The binder covered a largely helical surface of a UPF0033 domain-containing protein from Comamonadaceae, where exposed leucines lie beside positively charged arginines. It was a nanobody of 116 residues, with three binding loops (CDR1, CDR2 and CDR3) on a supporting framework.

Target sequence: MSGPNHNQRETPANQATPELDARGLGSPLPVLRAHRAMRELLPGEQLRVLTSHPQTVTEFQLLAKHVPGCELLSQEEREGSFVHLLLRRR

Starting nanobody sequence: QVQLQESGGGLVQPGGSLRLSCAASGDVDSLDFIGWYRQSPGKQRELVATIIYGLSGIHVYSVKGRFTISRENAKNAWYLQMNSLKPEDTGVYYCHAVLQNYRQSWGQGTQVTVSS

In silico complex, binder last:
Amino acid sequence: MSGPNHNQRETPANQATPELDARGLGSPLPVLRAHRAMRELLPGEQLRVLTSHPQTVTEFQLLAKHVPGCELLSQEEREGSFVHLLLRRR
Amino acid sequence: QVQLQESGGGLVQPGGSLRLSCAASGDVDSLDFIGWYRQSPGKQRELVATIIYGLSGIHVYSVKGRFTISRENAKNAWYLQMNSLKPEDTGVYYCHAVLQNYRQSWGQGTQVTVSS
Repeated sequence: MSGPNHNQRETPANQATPELDARGLGSPLPVLRAHRAMRELLPGEQLRVLTSHPQTVTEFQLLAKHVPGCELLSQEEREGSFVHLLLRRR
Repeated sequence: QVQLQESGGGLVQPGGSLRLSCAASGDVDSLDFIGWYRQSPGKQRELVATIIYGLSGIHVYSVKGRFTISRENAKNAWYLQMNSLKPEDTGVYYCHAVLQNYRQSWGQGTQVTVSS
């Protein structure tokens, strides 16, 4: 009598990406708050940042380019807001 | 607390250049950000150029490439080089600092007037 064993793919069921709501904040606060929050993550963790102004698209690209261990995974516009996904690599 | 002192403003003809300086004093070890803002007559204050302080070698080009921001590494001083000035660049230019605890500091401003 042998039941089938399936390869089980373990997906962490409760790994919610932390979110920083920086909408309504003027330049340069969204980037500065995101930089501080990234320093409190563990390597491999991500941070989602919400912003209101289009200039934050470039500002977050510059942050990721120049902060060691910080990677910009995506940017998208949603209903008048911008969403930036950052990864702490190390 | 951080105190900011701007200088270098003045009257200039269209097409001319000015170099603005911002000197920071006080608790400069807490600085996280320095940027330049301007306020044109009848308008709200707006960001012109910025450096993300504490991130070595970062420059943020100003609008349309006529303005260049830089810093003096051996001093607590930052510069805004403004070239090819136009009458619409007229306004009060402010240096702005944000500390690591998110407190903000502004200079008194320096007037730039571009007029033929």

Residues are numbered sequentially along each chain, not by an antibody scheme. Binding was never measured; all structures and outcomes here were computed. Each step changed the nanobody and was compared with the working design, the best obtained up to that point.

The first step combined Phe33→Ile in CDR1 with Ile58→Leu in CDR2. Phe33 had rested against target Pro28 and Leu32, while Ile58 had no steady contact. The predicted outcome was a large loss of binding, and the starting design was kept. The variant could not be placed reliably on the target. Isoleucine may cover that nonpolar patch less well than a ring, although the two changes were not separated.

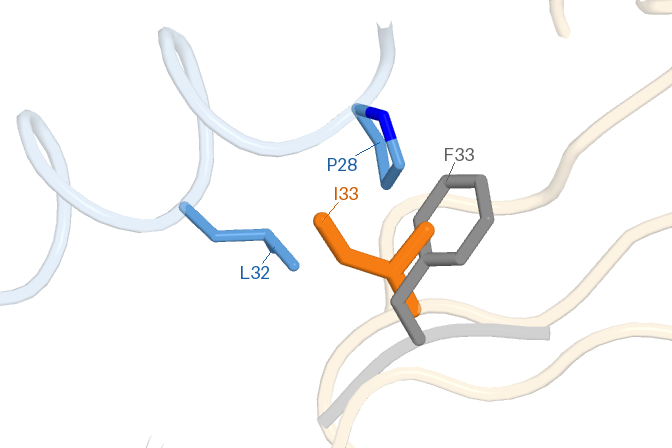
Phe33→Ile, overlaid on the earlier pose near target Pro28 and Leu32, with the old side chain gray, the new one orange and target residues blue. In every panel, a dashed line is a polar contact in that particular model; the text goes by what most predictions agree on, which may be fewer bonds.

Next, Tyr102→Phe removed the hydroxyl from a CDR3 ring that lay against target Arg33 and Arg36. This change boosted predicted affinity and entered the working design. The phenylalanine also reached target Leu29 and Leu32, suggesting that fuller nonpolar contact helped. Elsewhere, binder Gln44 gained a hydrogen bond to target Gln55, and binder Tyr37 lost one to the backbone of target Ser27.

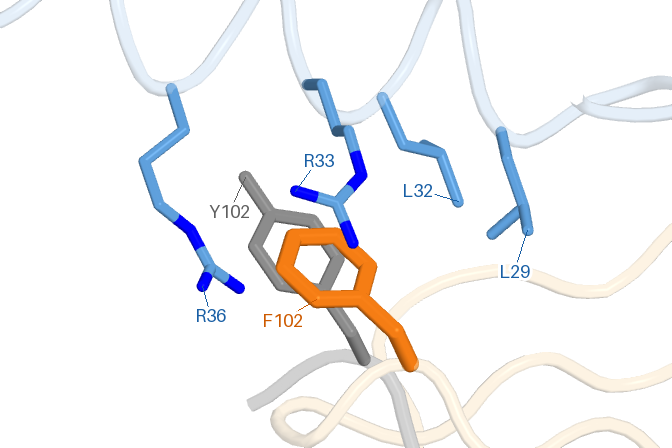
Tyr102→Phe beside target Leu29, Leu32, Arg33 and Arg36.

Phe33→Tyr added a hydroxyl to the ring covering target Pro28 and Leu32. As a result, computed affinity decreased, and phenylalanine stayed. The tyrosine touched the same residues, but a hydrogen bond that the working design made between binder Tyr37 and target Ser27 disappeared. The polar group may have shifted the fit slightly.

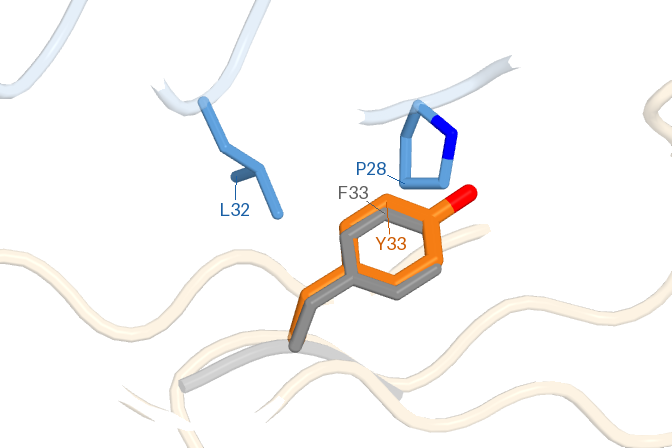
Phe33→Tyr beside target Pro28 and Leu32.

The following step joined Tyr53→Phe, Leu55→Pro and Phe102→Leu. Neither CDR2 residue had steady contact in the working design, whereas Phe102 spanned target Leu29, Leu32, Arg33 and Arg36. Modelled binding got much worse, and the set was dropped. No dependable arrangement of the complex emerged. Loss of the well-connected ring was a plausible cause, but this step could not isolate it.

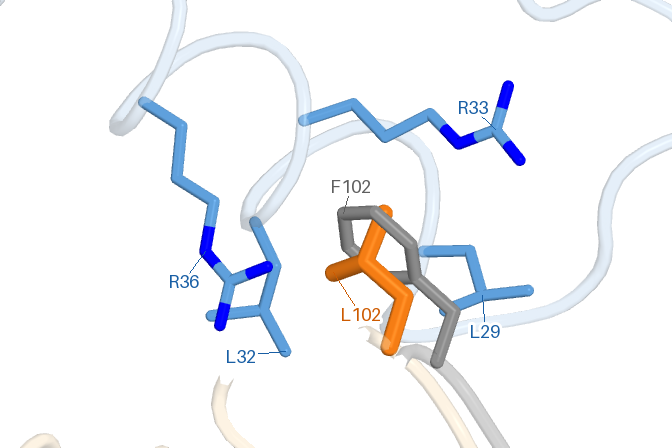
Phe102→Leu beside target Leu29, Leu32, Arg33 and Arg36.

Leu55→Pro was then paired with Phe102→Tyr, again altering a residue without steady contact and the ring spanning the target's leucines and arginines. The pair was predicted to reduce affinity and was not retained. Pro55 met target Arg39. Tyr102 lay against target Arg33 and Arg36, hydrogen bonding to the latter, but left both leucines, and binder Gln44 lost its bond to target Gln55. The new contacts apparently did not repay these losses.

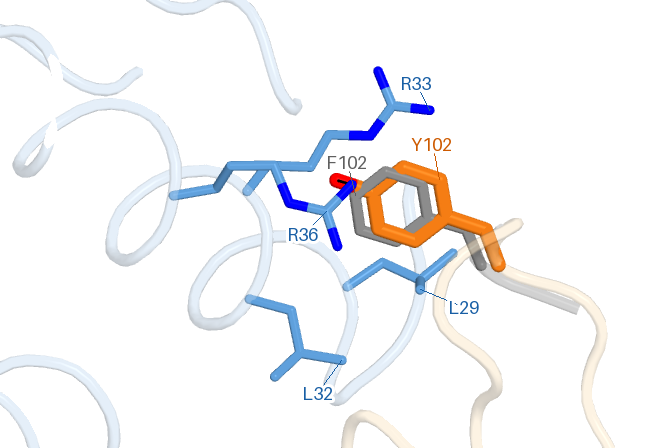
Phe102→Tyr beside target Leu29, Leu32, Arg33 and Arg36.

Leu55→Pro, Ser56→Asp and Leu99→Gly replaced two CDR2 residues and one in CDR3, none in steady contact with the target. The predicted outcome was a large improvement, and all three were carried forward. Pro55 and Asp56 both settled against target Arg39, and Asp56 hydrogen bonded to target His35. Gly99 made no steady contact, and the bond from binder Gln44 was lost. An acidic group suits this basic region, and proline may have stiffened the loop, but the credit belonged to the set.

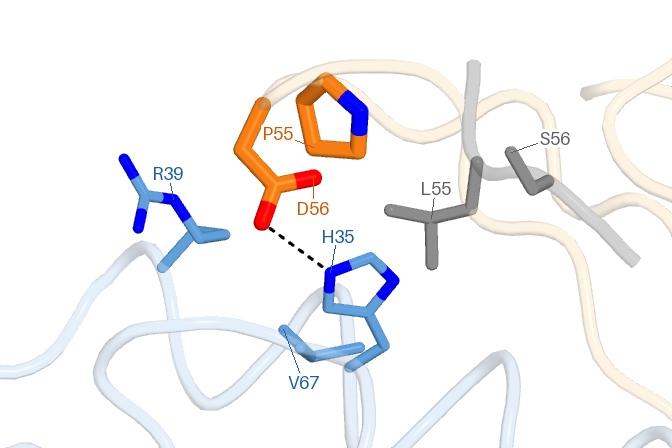
Ser56→Asp and Leu55→Pro near target His35, Arg39 and Val67, with the old binder overlaid on the new pose.

Phe102→Leu was next made alone, replacing the ring that touched target Leu29, Leu32, Arg33 and Arg36. The change severely compromised predicted affinity and was discarded. Leucine reached only Leu29. Nonpolar character was evidently insufficient: a broad, flat ring probably served to bridge the leucines and the long arginine side chains.

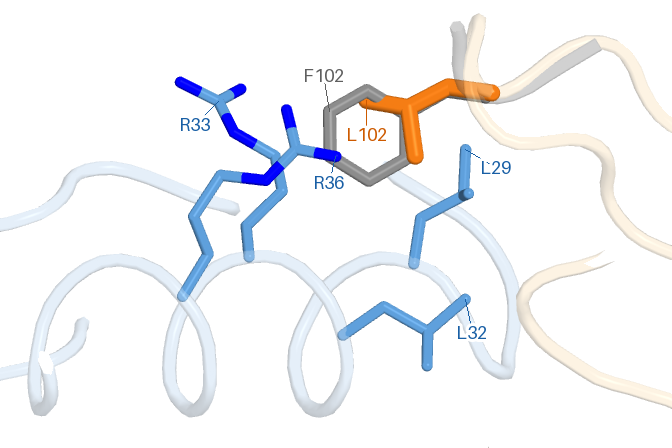
Phe102→Leu beside target Leu29, Leu32, Arg33 and Arg36.

Asp56→Pro removed the side chain that hydrogen bonded to target His35 and leaned on Arg39. Computed affinity fell sharply as a result, so aspartate remained. Proline had no steady contact, and new contacts from binder Ile52 to target His35 and binder Val63 to target Leu62 did not compensate. Proline lacks the charge and hydrogen-bonding side chain of aspartate, and may also have distorted the loop.

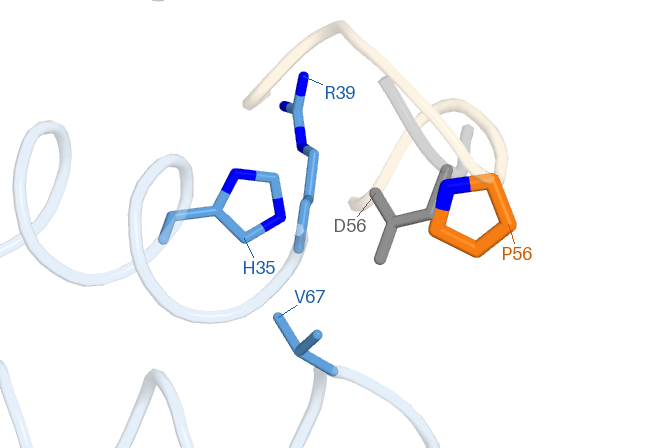
Asp56→Pro near target His35, Arg39 and Val67.

Pro55→Gly, Val98→Pro and Phe102→Tyr came together. Pro55 had touched target Arg39, Val98 target Pro28 and Leu32, and Phe102 the leucines and arginines nearby. Binding was predicted to get far worse, and the working design stood. The variant's position on the target was uncertain. Glycine loosens a backbone and proline constrains it, so both loops may have changed shape, though no single change could be blamed.

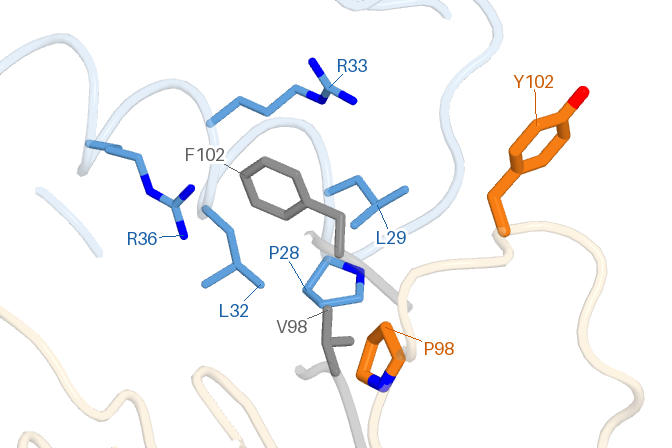
Phe102→Tyr and Val98→Pro, overlaid on the earlier pose near target Pro28, Leu29, Leu32, Arg33 and Arg36.

Another step combined Gly54→Arg, His59→Ser and Gln100→Phe. Gly54 had grazed target His35; His59 had touched target Val67 and hydrogen bonded to the backbone of His66; and Gln100 had a backbone hydrogen bond with target Arg36. The combination was strongly affinity-reducing in the prediction and was set aside. With no trustworthy structure, the cause remained open, although a bulky positive charge near a basic surface and the loss of histidine's contacts were both candidates.

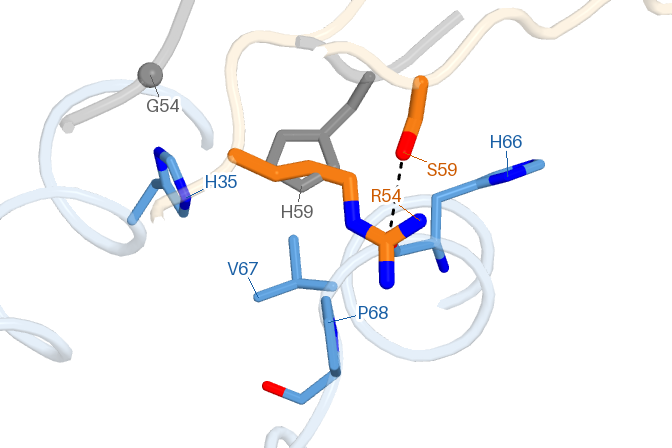
His59→Ser and Gly54→Arg near target His35, His66, Val67 and Pro68.

Ile52→Leu in CDR2 was paired with Phe102→Tyr. Ile52 had touched target Leu32, and Phe102 still spanned Leu29, Leu32, Arg33 and Arg36. The computed outcome was an improvement, and both changes joined the working design. Leu52 reached target His35 as well as Leu32, and binder Val63 met target Leu62, while the Gln100 bond to target Arg36 was lost. Tyr102 also gave up Arg36, but this time held both leucines and Arg33. Leucine's reach may have helped, and the choice between the two rings seemed to depend on their surroundings.

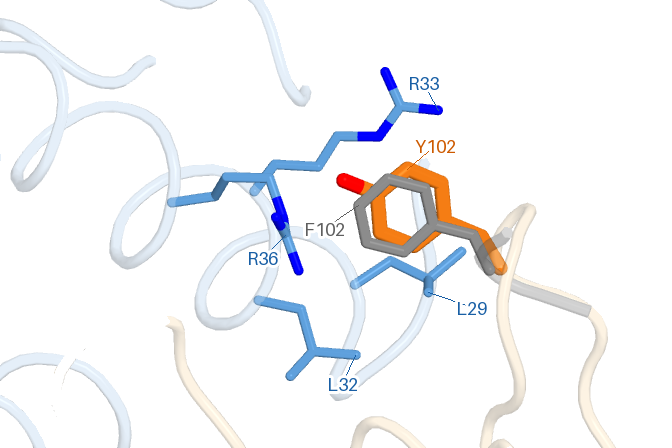
Phe102→Tyr beside target Leu29, Leu32, Arg33 and Arg36.

Asp32→Glu and Arg103→Glu followed. Binder Asp32 had only brushed target Leu32 and Arg36, and Arg103 had no steady contact. The pair left predicted affinity about the same and was not adopted. The longer Glu32 formed a salt bridge with target Arg36, while Glu103 remained out of contact. An exposed salt bridge often yields little, because both charges must give up favorable interactions with water.

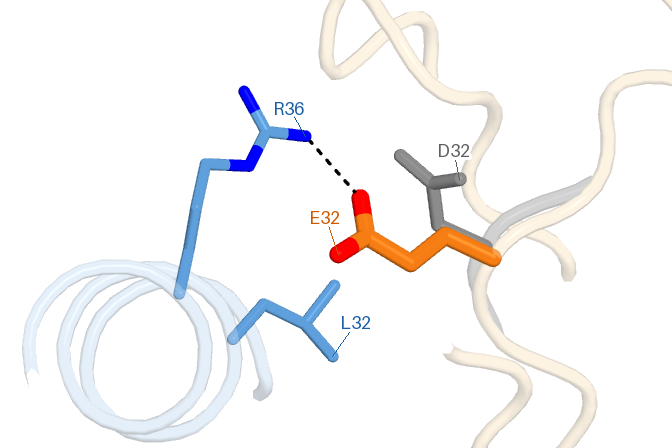
Binder Asp32→Glu beside target Leu32 and Arg36.

Asp56→His replaced a residue that by now made a salt bridge with target Arg39 as well as its hydrogen bond to His35. As a result, modelled affinity dropped steeply, and aspartate was kept. Histidine made no steady contact, although binder Gln100 regained its bond to target Arg36. Since a polar ring failed here as proline had, the small, negatively charged side chain probably mattered.

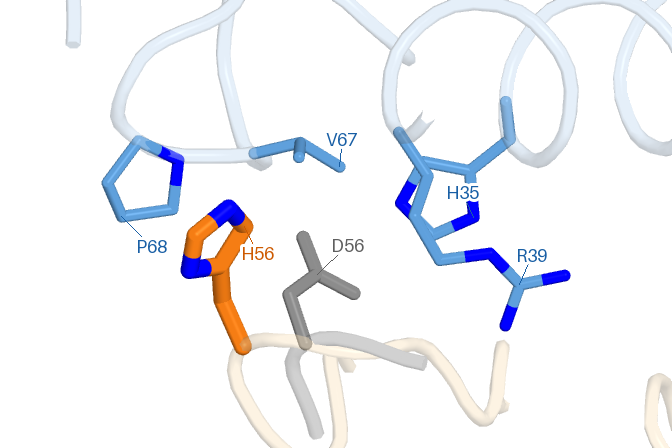
Asp56→His near target His35, Arg39, Val67 and Pro68.

Tyr102→Arg exchanged the ring on target Leu29, Leu32 and Arg33 for a flexible, positive side chain. Predicted binding became much worse, and tyrosine stayed. The arginine sat close to target Arg33 and Arg36, so charge repulsion probably compounded the loss of aromatic packing.

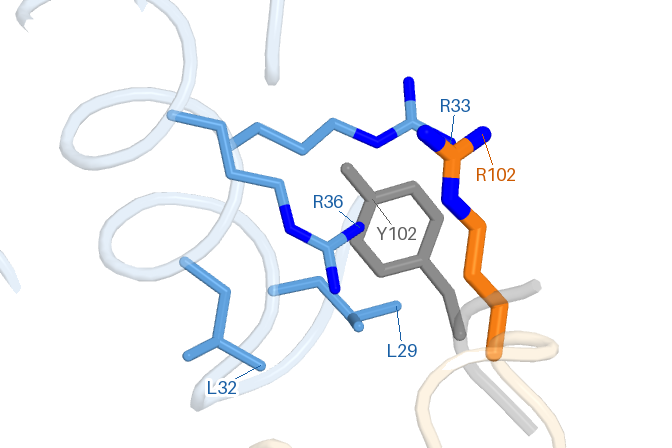
Tyr102→Arg beside target Leu29, Leu32, Arg33 and Arg36.

Phe33→Ile was then combined with Gln104→Lys. Phe33 had covered target Pro28 and Leu32, and Gln104 in CDR3 had touched target Leu29. This variant was predicted to be strongly affinity-reducing and was dropped. It could not be positioned with confidence. Both variants carrying Ile33 behaved this way, which implicated the missing ring, although each carried a second change and lysine added charge near a basic surface.

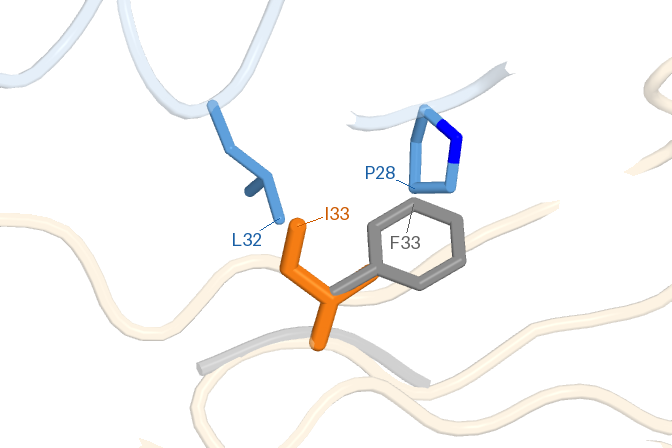
Phe33→Ile, overlaid on the earlier pose near target Pro28 and Leu32.

Leu52→Val shortened the side chain that touched target Leu32 and His35. The predicted outcome was a large loss, and leucine was retained. Valine kept Leu32 but no longer reached His35, and a new contact from binder Tyr61 to target Leu63 did not make up for it. Like the original isoleucine, valine branches close to the backbone, a shape that seemed less able to span both target residues.

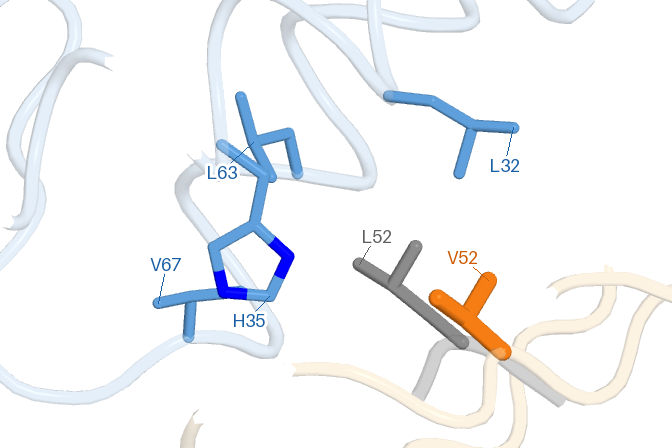
Leu52→Val near target Leu32, His35, Leu63 and Val67.

The best design overall carried Ile52→Leu, Leu55→Pro, Ser56→Asp and Leu99→Gly, with position 102 returned to tyrosine. It was predicted to bind far better than the start, and its interface was modelled with confidence.

Final nanobody sequence: QVQLQESGGGLVQPGGSLRLSCAASGDVDSLDFIGWYRQSPGKQRELVATILYGPDGIHVYSVKGRFTISRENAKNAWYLQMNSLKPEDTGVYYCHAVGQNYRQSWGQGTQVTVSS

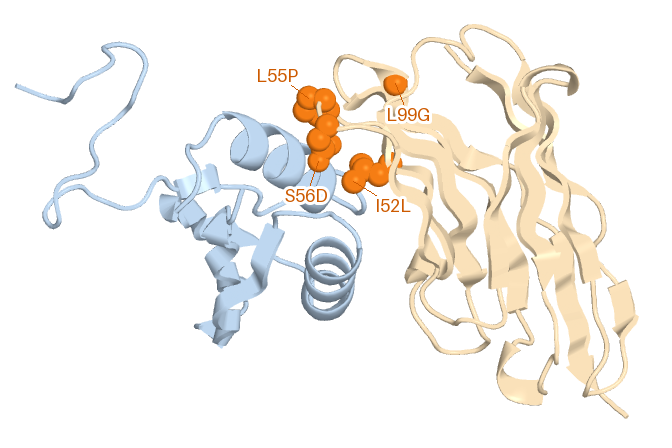
The final complex, with the target pale blue, the binder pale orange and side chains that differ from the start as orange spheres.

The predictions favored a binder that covered the target's nonpolar Pro28, Leu29 and Leu32 while respecting the positive charges around them. Binder position 33 did best as phenylalanine, alongside Val98, and position 102 needed an aromatic ring, either phenylalanine or tyrosine, lying across the leucines and target Arg33. Leucine at position 52 linked target Leu32 to His35, and aspartate at 56, next to Pro55, engaged target His35 and Arg39. Binder Tyr37, Leu47, His59, Tyr61, Val63, His96 and Gln104 completed the interface, but none was tested alone. The predictions disfavored replacing the rings with aliphatic side chains, adding a hydroxyl at 33, shortening residue 52, removing the carboxylate at 56, or placing a positive charge beside the target's arginines.